# Nanobody substitutions against a cyclic nucleotide-binding domain-containing protein

The target is a cyclic nucleotide-binding domain-containing protein from Cytophagales, possibly a single domain of it. The site lies in its C-terminal portion, where helices, strands and loops present hydrophobic side chains among polar ones.

Target sequence: MDLKKYILEEVKPQHSNAVLGVRRFQKGEYIYMPPTKPNEVFQMVSGVVKIGSYTIDGDEVCYDFLFRQEVFGNLSYLNGQFFEFAKAVTDCELTTYDLSFYKKIIVHDHLVSEWFNRMVVSRWCKVETKLFKICTLSPMDRILSLFQEMDQKIEDSNGKFIHLPSLMTDLEISQLTGLTRQTVAKLLKSYQRVYGMPLFKTKKIKSLNNQSLQK

Starting nanobody (VHH) sequence: QVQLVESGGSLVQPGGSLRLSCAASGRSFSIILMGWFRQAPGKEREFVAAIFWRSGIANYADSAKGRFTLSRDNTKNTVYLQMNSLKPDDTAVYYCAALVVLRLGGGPRFNLYWGQGTQVTVSS

A model of the two together, with the target as the first chain:
């Protein structure tokens, strides 16, 4: 289902500008972060967004990379237990849905409700599949499985094509595979020795704190 | 199992062109990446070019950039290496390689397969 098109053509809300919007973010900008409670649900149009949360020490932990029509945000079902950030990894464009409107339509419109339930089940199964891989695959097979999932060409909001794995750091790969950063680095180096090319064109991201003396 | 069959190796003059192909066949597999390595007499096998299967993005060794073009046909599980402006230093046995995932009852299994090689000779 193309939700934006369906809303405009079939639901026909009285004030479509009040319930639908478009937002653009530059690479590195946060769409939201705690403690902010956005009044919107977001859908990817172009580019890539990283979602995650924080350790007790305040370090970012990556949960997923979102692209192509994926929906994210806080529906407030968990009594304010929303400790997620969303950050633009590329220049991106998003469709926005008013939170109150979105929460009504996923319950009261039968077609949107079916679409939403299918999306929830799909995300549920994605988490179970990730757990299964962590429990059953060797460390290198987890990395290769992640590469197979991410081996896509995506378009950012400026029309630039990007190979999705090139956006991922060793730390993010480690968090998505349940490995240490050092194990990921070792295995990717070993892979490159055998195959002669990198799977992930990751750049080591120097912290601005190394240059600014802030950490 | 997966089998890789190369073809197209021959003798060519310096400055000439040659097109290699490699087809993957077997049951219950998907290709992750596929490409070409080469080995000259007395030297170690070296990377030439490979293509990431899902995205179609190709990568080249420095010695191949600008002269070689790698392409794929998804429907035939086949890669093609177009080699132009060939030099005597390009003389080698060219090996097709594919990293695949096998669909097995106990979960995915990732394996690297090699072809038998095809001889390319660049000589006057």
């Amino acid at each position: 289902m193309d939700l934006k098109k369906y809303i405009l053509e079939e639901v026909k809300p009285q004030h479509s500008n009040a319930v639908l919007g478009v937002r653009r973010f530059q690479k590195g900008e946060y769409i939201y972060m705690p403690p902010t409670k956005p009044n919107e649900v977001f859908q990817m149009v172009s580019g890539v967004v990283k979602i995650g949360s924080y350790t007790i020490d305040g370090d970012e932990v990556c949960y997923d990379f979102l692209f192509r029509q994926e929906v994210f945000g806080n529906l407030s079902y968990l009594n304010g237990q929303f400790f997620e950030f969303a950050k633009a990894v590329t220049d991106c464009e998003l469709t926005t849905y008013d939170l109150s409107f979105y929460k009504k339509i996923i319950v009261h419109d039968h077609l949107v409700s079916e679409w939403f339930n299918r999306m929830v089940v799909s995300r549920w199964c994605k988490v179970e599949t990730k757990l299964f891989k962590i429990c059953t695959l060797s460390p290198m097979d987890r990395i290769l499985s992640l590469f197979q999932e991410m081996d896509q060409k995506i378009e950012d909001s400026n029309g630039k094509f990007i190979h999705l794995p090139s956006l991922m750091t060793d730390l993010e790969i480690s968090q998505l595979t349940g490995l240490t950063r050092q194990t990921v680095a070792k295995l990717l180096k070993s892979y490159q020795r055998v195959y002669g090319m990198p799977l992930f064109k990751t750049k080591k991201i120097k912290s601005l704190n190394n240059q600014s003396l802030q950490k | 199992q997966v089998q890789l069959v190369e073809s197209g190796g021959s003798l060519v003059q310096p400055g000439g062109s040659l097109r290699l192909s490699c087809a993957a066949s077997g049951r219950s597999f998907s290709i992750i990446l596929m490409g070409w390595f080469r080995q000259a007499p007395g030297k170690e096998r070296e990377f030439v070019a490979a293509i990431f299967w899902r995205s179609g993005i190709a990568n080249y060794a420095d010695s191949a950039k600008g002269r070689f073009t790698l392409s794929r046909d998804n429907t035939k599980n086949t890669v093609y290496l177009q080699m132009n402006s060939l030099k005597p230093d390009d003389t080698a046995v060219y090996y097709c390689a594919a990293l695949v995932v096998l669909r097995l009852g106990g979960g995915p299994r990732f394996n690297l397969y090699w072809g038998q090689g095809t001889q390319v000779t660049v000589s006057s």

All structures and binding outcomes described here are computed rather than measured. Residues are numbered sequentially along each chain, not by an antibody scheme. Each trial modifies the baseline, the best design so far, and is compared with it. The starting binder meets the target through all three complementarity-determining regions (CDRs) and its framework residues Phe37 and Phe47.

## Trial 1: Ile57Pro

Ile57Pro, in CDR2, is predicted to be strongly deleterious. The isoleucine rests against target Lys153 and His163, whereas the variant cannot be placed reliably on the target. Proline removes a branched side chain and restricts the backbone, and either change could be responsible.

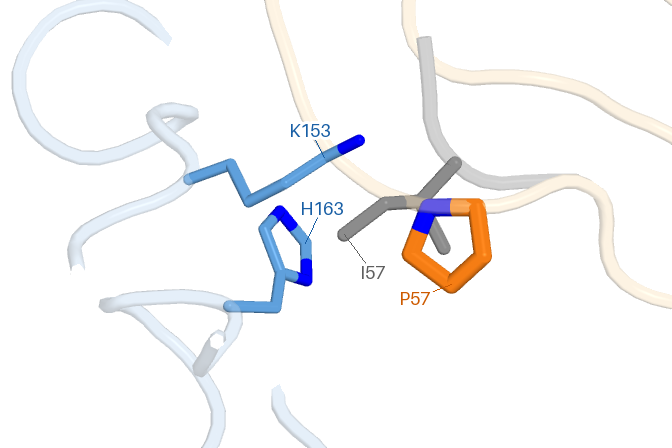
Ile57Pro laid onto the baseline pose, with the old side chain in gray, the new one in orange, and target Lys153 and His163 in blue. Here and below, any dashes link polar atoms that lie close in one sampled model; the text follows the consensus of the predictions, so the two can differ.

## Trial 2: Leu99Val/Phe110Tyr

The CDR3 pair Leu99Val/Phe110Tyr is predicted to be neutral, and the baseline stands. Binder Leu99 lies against target Leu144 and Tyr195, while the shorter valine only grazes Leu144 and Tyr191. Binder Tyr110 keeps the phenylalanine's contacts with target Asp141, Leu144 and Ser145, and binder Ser55 gains a backbone hydrogen bond to target Asp151. The substitutions may each matter little, or they may offset one another.

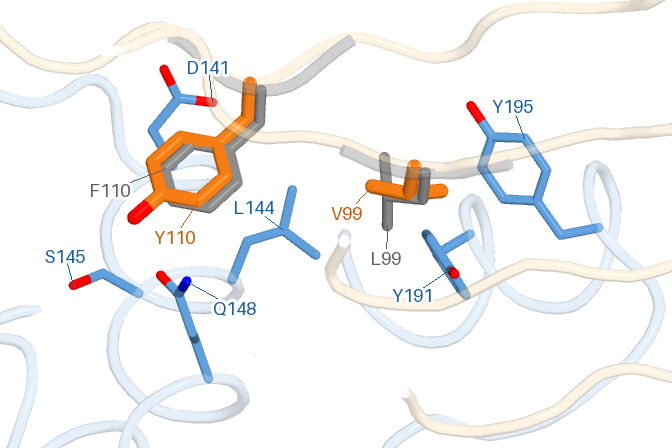
Leu99Val/Phe110Tyr with target Asp141, Leu144, Ser145, Tyr191 and Tyr195.

## Trial 3: Phe52Val

With Phe52Val in CDR2, the nanobody is much less likely to bind, by the model. The phenylalanine spans target Phe147, His163, Met197 and Leu199. The variant adopts a different pose, in which the valine merely brushes target Tyr30, Met33 and Tyr54. This suggests that the large ring helps anchor the binder at the original site.

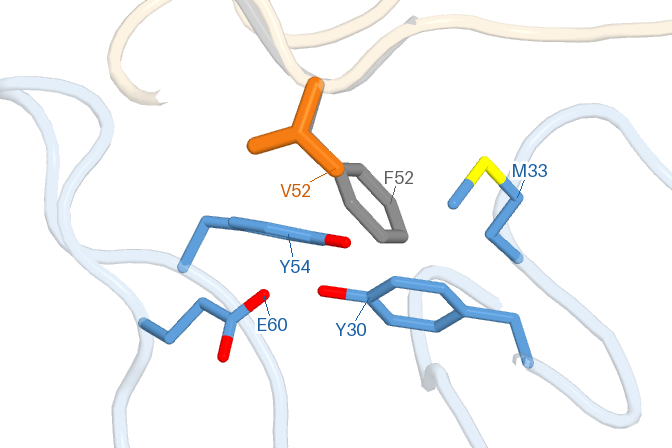
Phe52Val with target Tyr30, Met33 and Tyr54, the baseline binder laid onto the variant's pose.

## Trial 4: Arg54Pro/Asn59His

Arg54Pro/Asn59His, both in CDR2, is computed to be highly unfavorable. In the baseline, binder Arg54 hydrogen-bonds to the backbone of target Gln148 and Glu149 and, through its own backbone, to Asp151. Binder Asn59 touches target Met197. No dependable pose emerges for the variant. Proline lacks an amide hydrogen and may disrupt the backbone interaction, but its effect cannot be separated from that of the histidine.

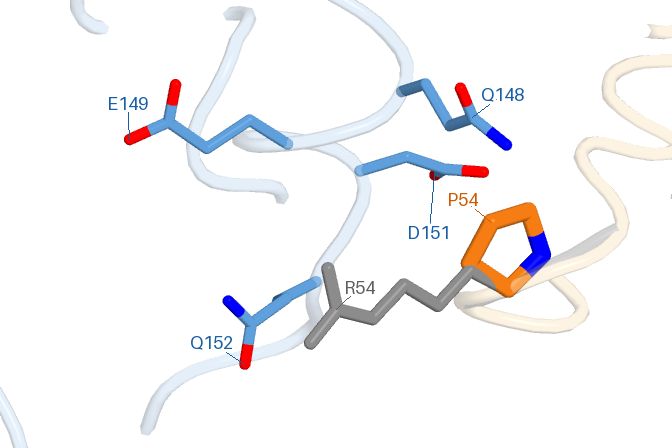
Arg54Pro laid onto the baseline pose, with target Gln148, Glu149, Asp151 and Gln152.

## Trial 5: Phe52Tyr/Asn59Lys

The CDR2 substitutions Phe52Tyr/Asn59Lys are together predicted to be strongly deleterious. They add a hydroxyl to the ring that meets target Phe147, His163, Met197 and Leu199, and a positive charge beside Met197. Either could be costly on this largely nonpolar surface, although the variant's placement is too uncertain to show which.

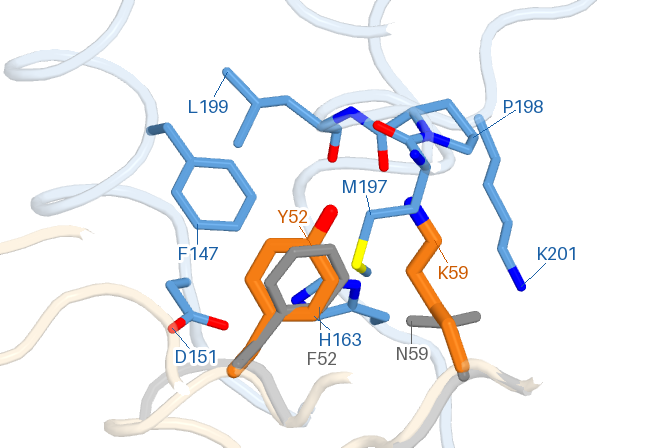
Phe52Tyr/Asn59Lys overlaid on the baseline pose, with target Phe147, His163, Met197 and Leu199.

## Trial 6: Arg54Asn/Pro108Ile

Arg54Asn/Pro108Ile, spanning CDR2 and CDR3, is predicted to be beneficial and becomes the baseline. Binder Asn54 preserves the hydrogen bonds to the target's Gln148 backbone and to Asp151, while giving up Glu149 and Gln152. Binder Ile108 meets target Leu137, as the proline does, and binder Ser30 gains a hydrogen bond to target Gln148. A compact polar residue thus appears sufficient at position 54, and isoleucine may suit the neighboring leucine, but neither substitution can be credited alone.

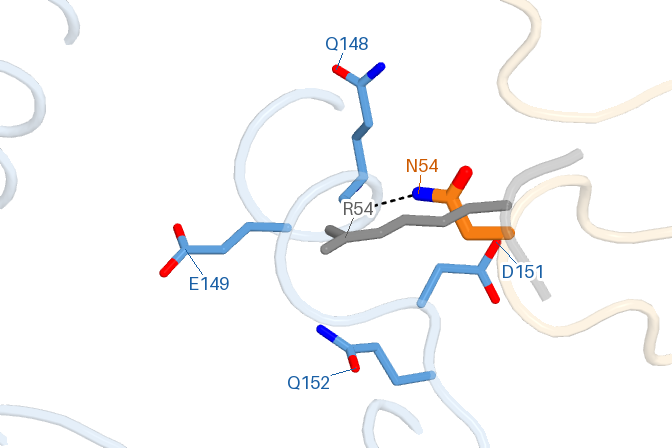
Arg54Asn with target Gln148, Glu149, Asp151 and Gln152.

## Trial 7: Leu33Trp/Phe52Ile

Leu33Trp/Phe52Ile, in CDR1 and CDR2, leaves the design far less likely to bind, by the model. Binder Leu33 scarcely reaches the target, whereas tryptophan hydrogen-bonds to target Tyr191 and lies against Tyr195 and Met197. Binder Ile52, however, keeps only target Phe147, losing His163 and Met197. The hydrogen bonds from binder Ser30 and Asn54 to target Gln148 also disappear. Loss of the ring at position 52 is a plausible cause, consistent with Phe52Val, though the bulky tryptophan may contribute.

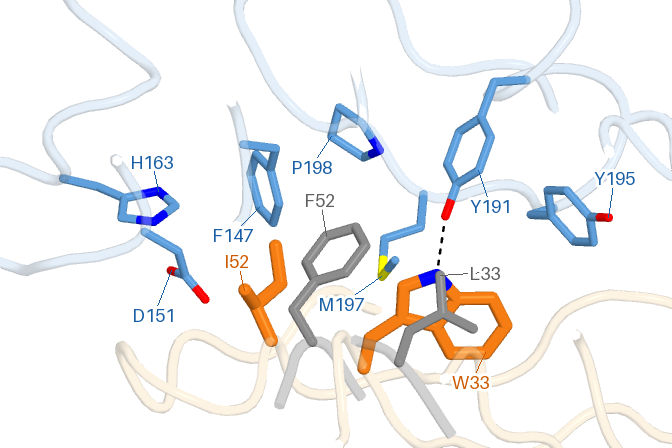
Leu33Trp/Phe52Ile with target Phe147, His163, Tyr191, Tyr195 and Met197.

## Trial 8: Ile32Phe/Ser55His

Combining Ile32Phe in CDR1 with Ser55His in CDR2 is computed to be highly unfavorable. Binder Ile32 contacts target Phe147 and Gln148, and binder Ser55 hydrogen-bonds to target Asp151 through both backbone and side chain. The variant has no trustworthy pose. Histidine may not fit where the small serine does, but this trial alone cannot assign the cause.

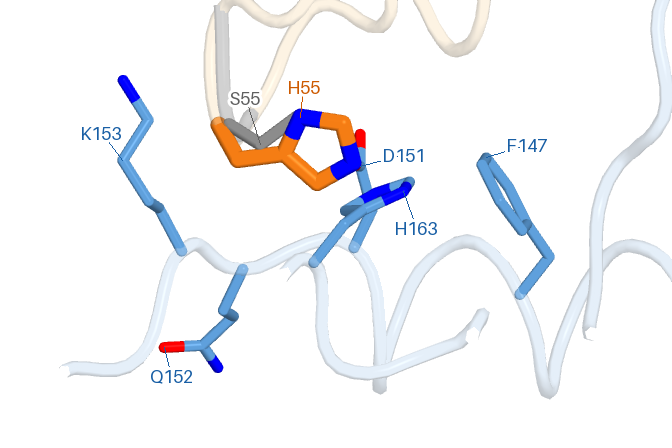
Ser55His laid onto the baseline pose, with target Phe147, Asp151, Gln152 and Lys153.

## Trial 9: Ile57Gln

Ile57Gln is predicted to be strongly deleterious. A polar amide replaces the CDR2 hydrocarbon that lies against target Lys153 and His163, and the model no longer settles on a pose. Although both target residues are polar, the lysine's methylene chain and the histidine's ring face can offer surfaces suited to nonpolar packing.

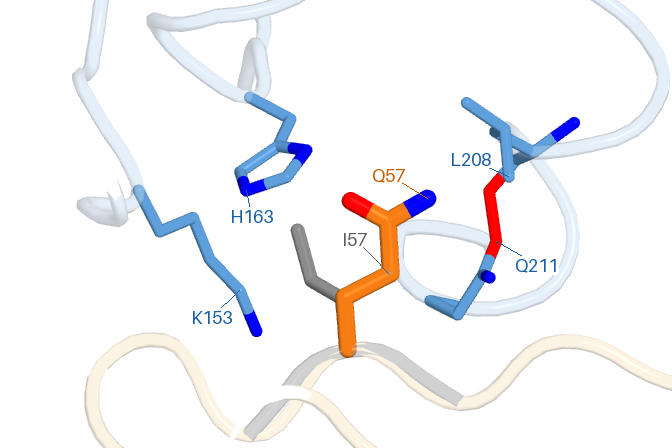
Ile57Gln overlaid on the baseline pose, with target Lys153 and His163.

## Trial 10: Ile57Arg

The Ile57Arg variant is much less likely to bind, by the model. With no reliable pose, its contacts are unknown. Arginine is longer and more flexible than isoleucine, and its charge could be repelled by target Lys153.

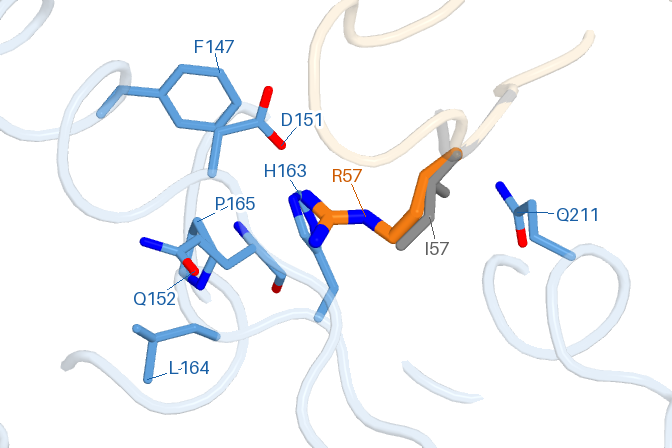
Ile57Arg laid onto the baseline pose, with target Asp151, Gln152 and His163.

## Trial 11: Ile57His

Ile57His is computed to be highly unfavorable. The imidazole apparently cannot stand in for isoleucine against target Lys153 and His163, and placement is again uncertain. Since proline, glutamine, arginine and histidine all fare poorly, the position probably depends on both the shape and the hydrophobicity of isoleucine.

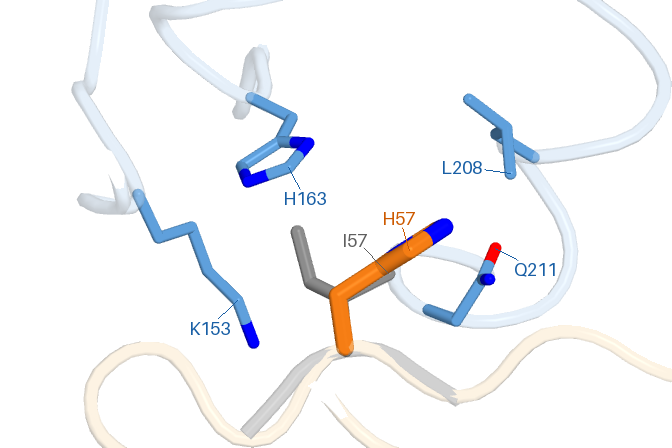
Ile57His overlaid on the baseline pose, with target Lys153 and His163.

## Trial 12: Ile32Phe/Phe110Met

Ile32Phe/Phe110Met, in CDR1 and CDR3, is computed to be favorable, and both substitutions are carried forward. Binder Phe32 retains target Phe147 and Gln148 and additionally reaches Leu199. Binder Met110 keeps target Asp141 and Leu144 but loses Ser145.

Nearby packing also shifts. Binder Leu33 gains target Met197, and binder Phe37 moves from target Tyr195 to Gly196 and Met197, while binder Phe47 and Phe52 lose target Met197 and Phe147, respectively. The ring at position 32 may fill the hydrophobic patch more completely, although its contribution is not isolated.

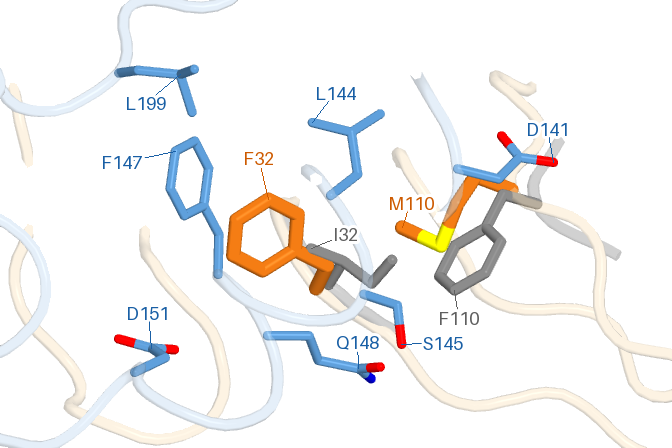
Ile32Phe/Phe110Met with target Asp141, Leu144, Phe147, Gln148 and Leu199.

## Trial 13: Met110Tyr

Met110Tyr, in CDR3, is predicted to be beneficial and joins the baseline. Tyrosine keeps target Asp141 and Leu144, regains Ser145, and both touches and hydrogen-bonds to Gln148. Binder Leu99 gains target Leu144, while binder Ser30 and Asn54 lose their hydrogen bonds to target Gln148 and binder Val101 loses its packing there.

This single substitution probably helps by pairing a broad ring with a polar tip. In the neutral Trial 2, the same tyrosine lacks that hydrogen bond and accompanies Leu99Val, so its value may depend on its surroundings.

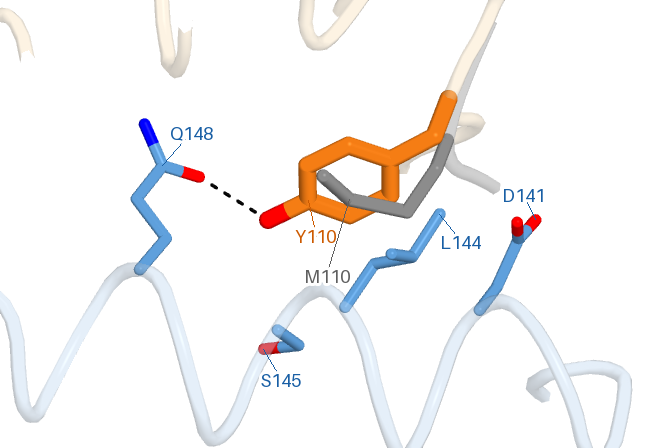
Met110Tyr with target Asp141, Leu144, Ser145 and Gln148.

## Trial 14: Ser55His

Ser55His alone makes the nanobody far less likely to bind, by the model. The CDR2 serine sits against target Asp151 and Gln152 and forms two hydrogen bonds to the aspartate, whereas the variant yields no credible pose. A small hydroxyl side chain seems to suit this spot, and the histidine could be enough to explain Trial 8.

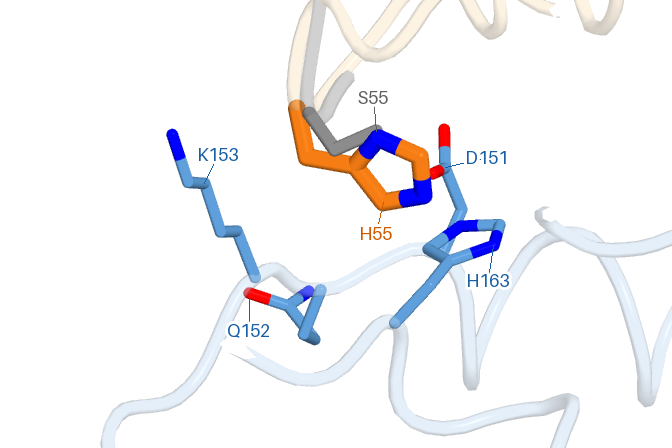
Ser55His laid onto the baseline pose, with target Asp151, Gln152, Lys153 and His163.

## Trial 15: Phe52Val/Ser55Phe

The CDR2 pair Phe52Val/Ser55Phe is predicted to be strongly deleterious. It removes the ring that now contacts target Asp151, His163, Leu199 and Phe200, along with the hydroxyl that bonds to Asp151. The variant cannot be positioned with confidence. Phe52Val is already unfavorable alone in Trial 3, so the separate effect of Ser55Phe is unknown.

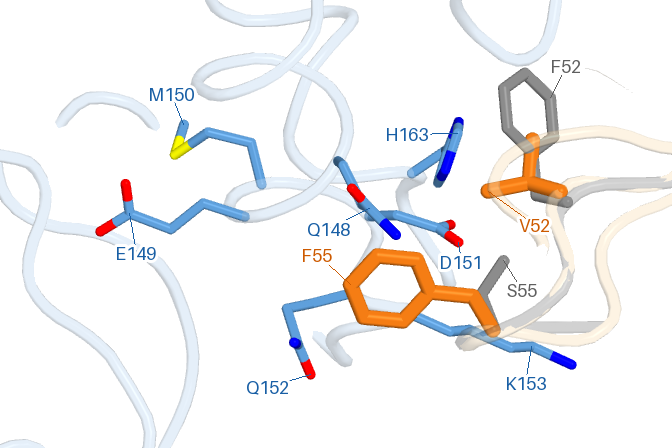
Phe52Val/Ser55Phe overlaid on the baseline pose, with target Asp151, Gln152 and His163.

## Trial 16: Phe32Trp/Ile108Leu

Phe32Trp/Ile108Leu, in CDR1 and CDR3, is computed to be unfavorable. Tryptophan keeps target Phe147 and Gln148 but trades Leu199 for Leu144 and Tyr191, while binder Leu108 still meets target Leu137. Binder Leu33 and Ala50 gain target Pro198, and binder Asn54 recovers its bond to the target's Gln148 backbone. However, binder Ala50, Phe52 and Leu99 lose target Met197, Asp151 and Leu144, respectively. The larger indole may disturb neighboring packing, though a cost from the leucine is not excluded.

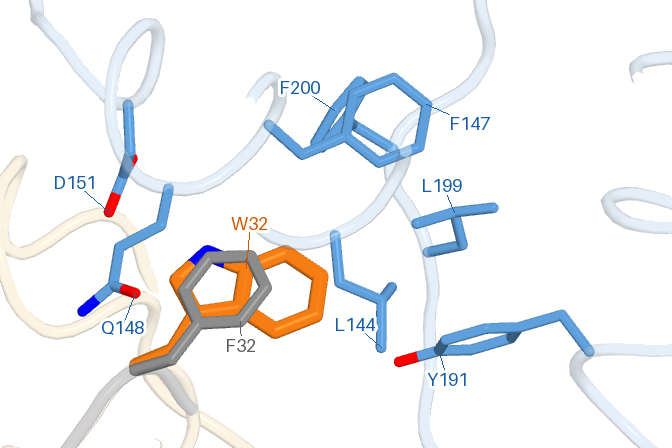
Phe32Trp with target Leu144, Phe147, Gln148, Tyr191 and Leu199.

## Trial 17: Phe32Tyr/Val101Thr

Phe32Tyr/Val101Thr, in CDR1 and CDR3, is predicted to be neutral and is not retained. Tyrosine reproduces the phenylalanine's contacts with target Phe147, Gln148 and Leu199. Threonine hydrogen-bonds to target Gln148, which the valine only skims. The added bond brings no evident net gain, perhaps because polar groups must shed water to enter the interface.

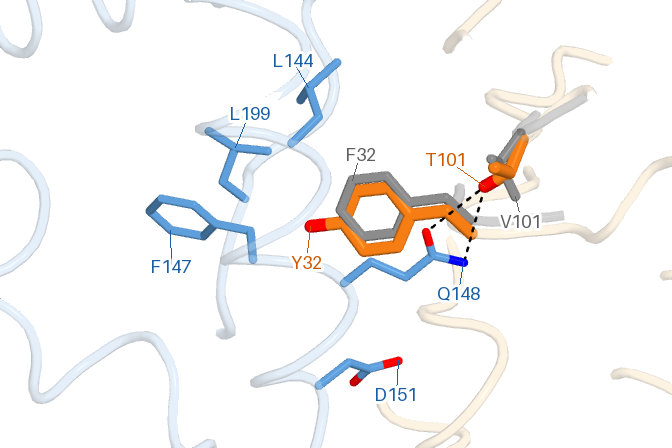
Phe32Tyr/Val101Thr with target Phe147, Gln148 and Leu199.

## The resulting design and the target's preferences

The best design is that of Trial 13, carrying Ile32Phe/Arg54Asn/Pro108Ile/Phe110Tyr. By the model, it is much more likely to bind than the starting nanobody, and its interface is predicted with confidence.

Final sequence: QVQLVESGGSLVQPGGSLRLSCAASGRSFSIFLMGWFRQAPGKEREFVAAIFWNSGIANYADSAKGRFTLSRDNTKNTVYLQMNSLKPDDTAVYYCAALVVLRLGGGIRYNLYWGQGTQVTVSS

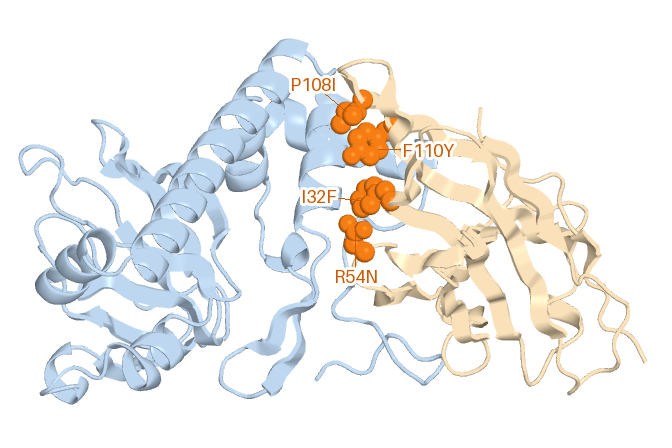
The whole final complex, with the target in pale blue, the binder in pale orange, and side chains that differ from the start as orange spheres.

The predictions favor a closely fitted CDR2. Binder Phe52 supplies an aromatic ring against target His163, Leu199 and Phe200, binder Ile57 a branched hydrocarbon against target Lys153 and His163, and binder Asn54 and Ser55 compact polar residues that hydrogen-bond to target Asp151. In the final model, binder Ala58 and Asn59 add hydrogen bonds to the target loop from Phe200 to Thr202.

Elsewhere, they favor phenylalanine at binder position 32, over target Phe147 and Leu199, with tyrosine apparently tolerated. Tyrosine is preferred to methionine at binder position 110, along the target helix from Asp141 to Gln148. Hydrophobic contacts complete the interface: binder Ile108 meets target Leu137, binder Leu99 and Leu112 meet target Tyr195, and binder Leu33, Phe37, Phe47 and Ala50 surround target Met197.

The predictions argue against smaller aliphatic residues at binder position 52, bulky ones at 55, and proline or polar residues at 57. Tryptophan at 32 or 33, tyrosine at 52, proline at 54, histidine or lysine at 59 and leucine at 108 also warrant caution, although each appears only within an unfavorable pair.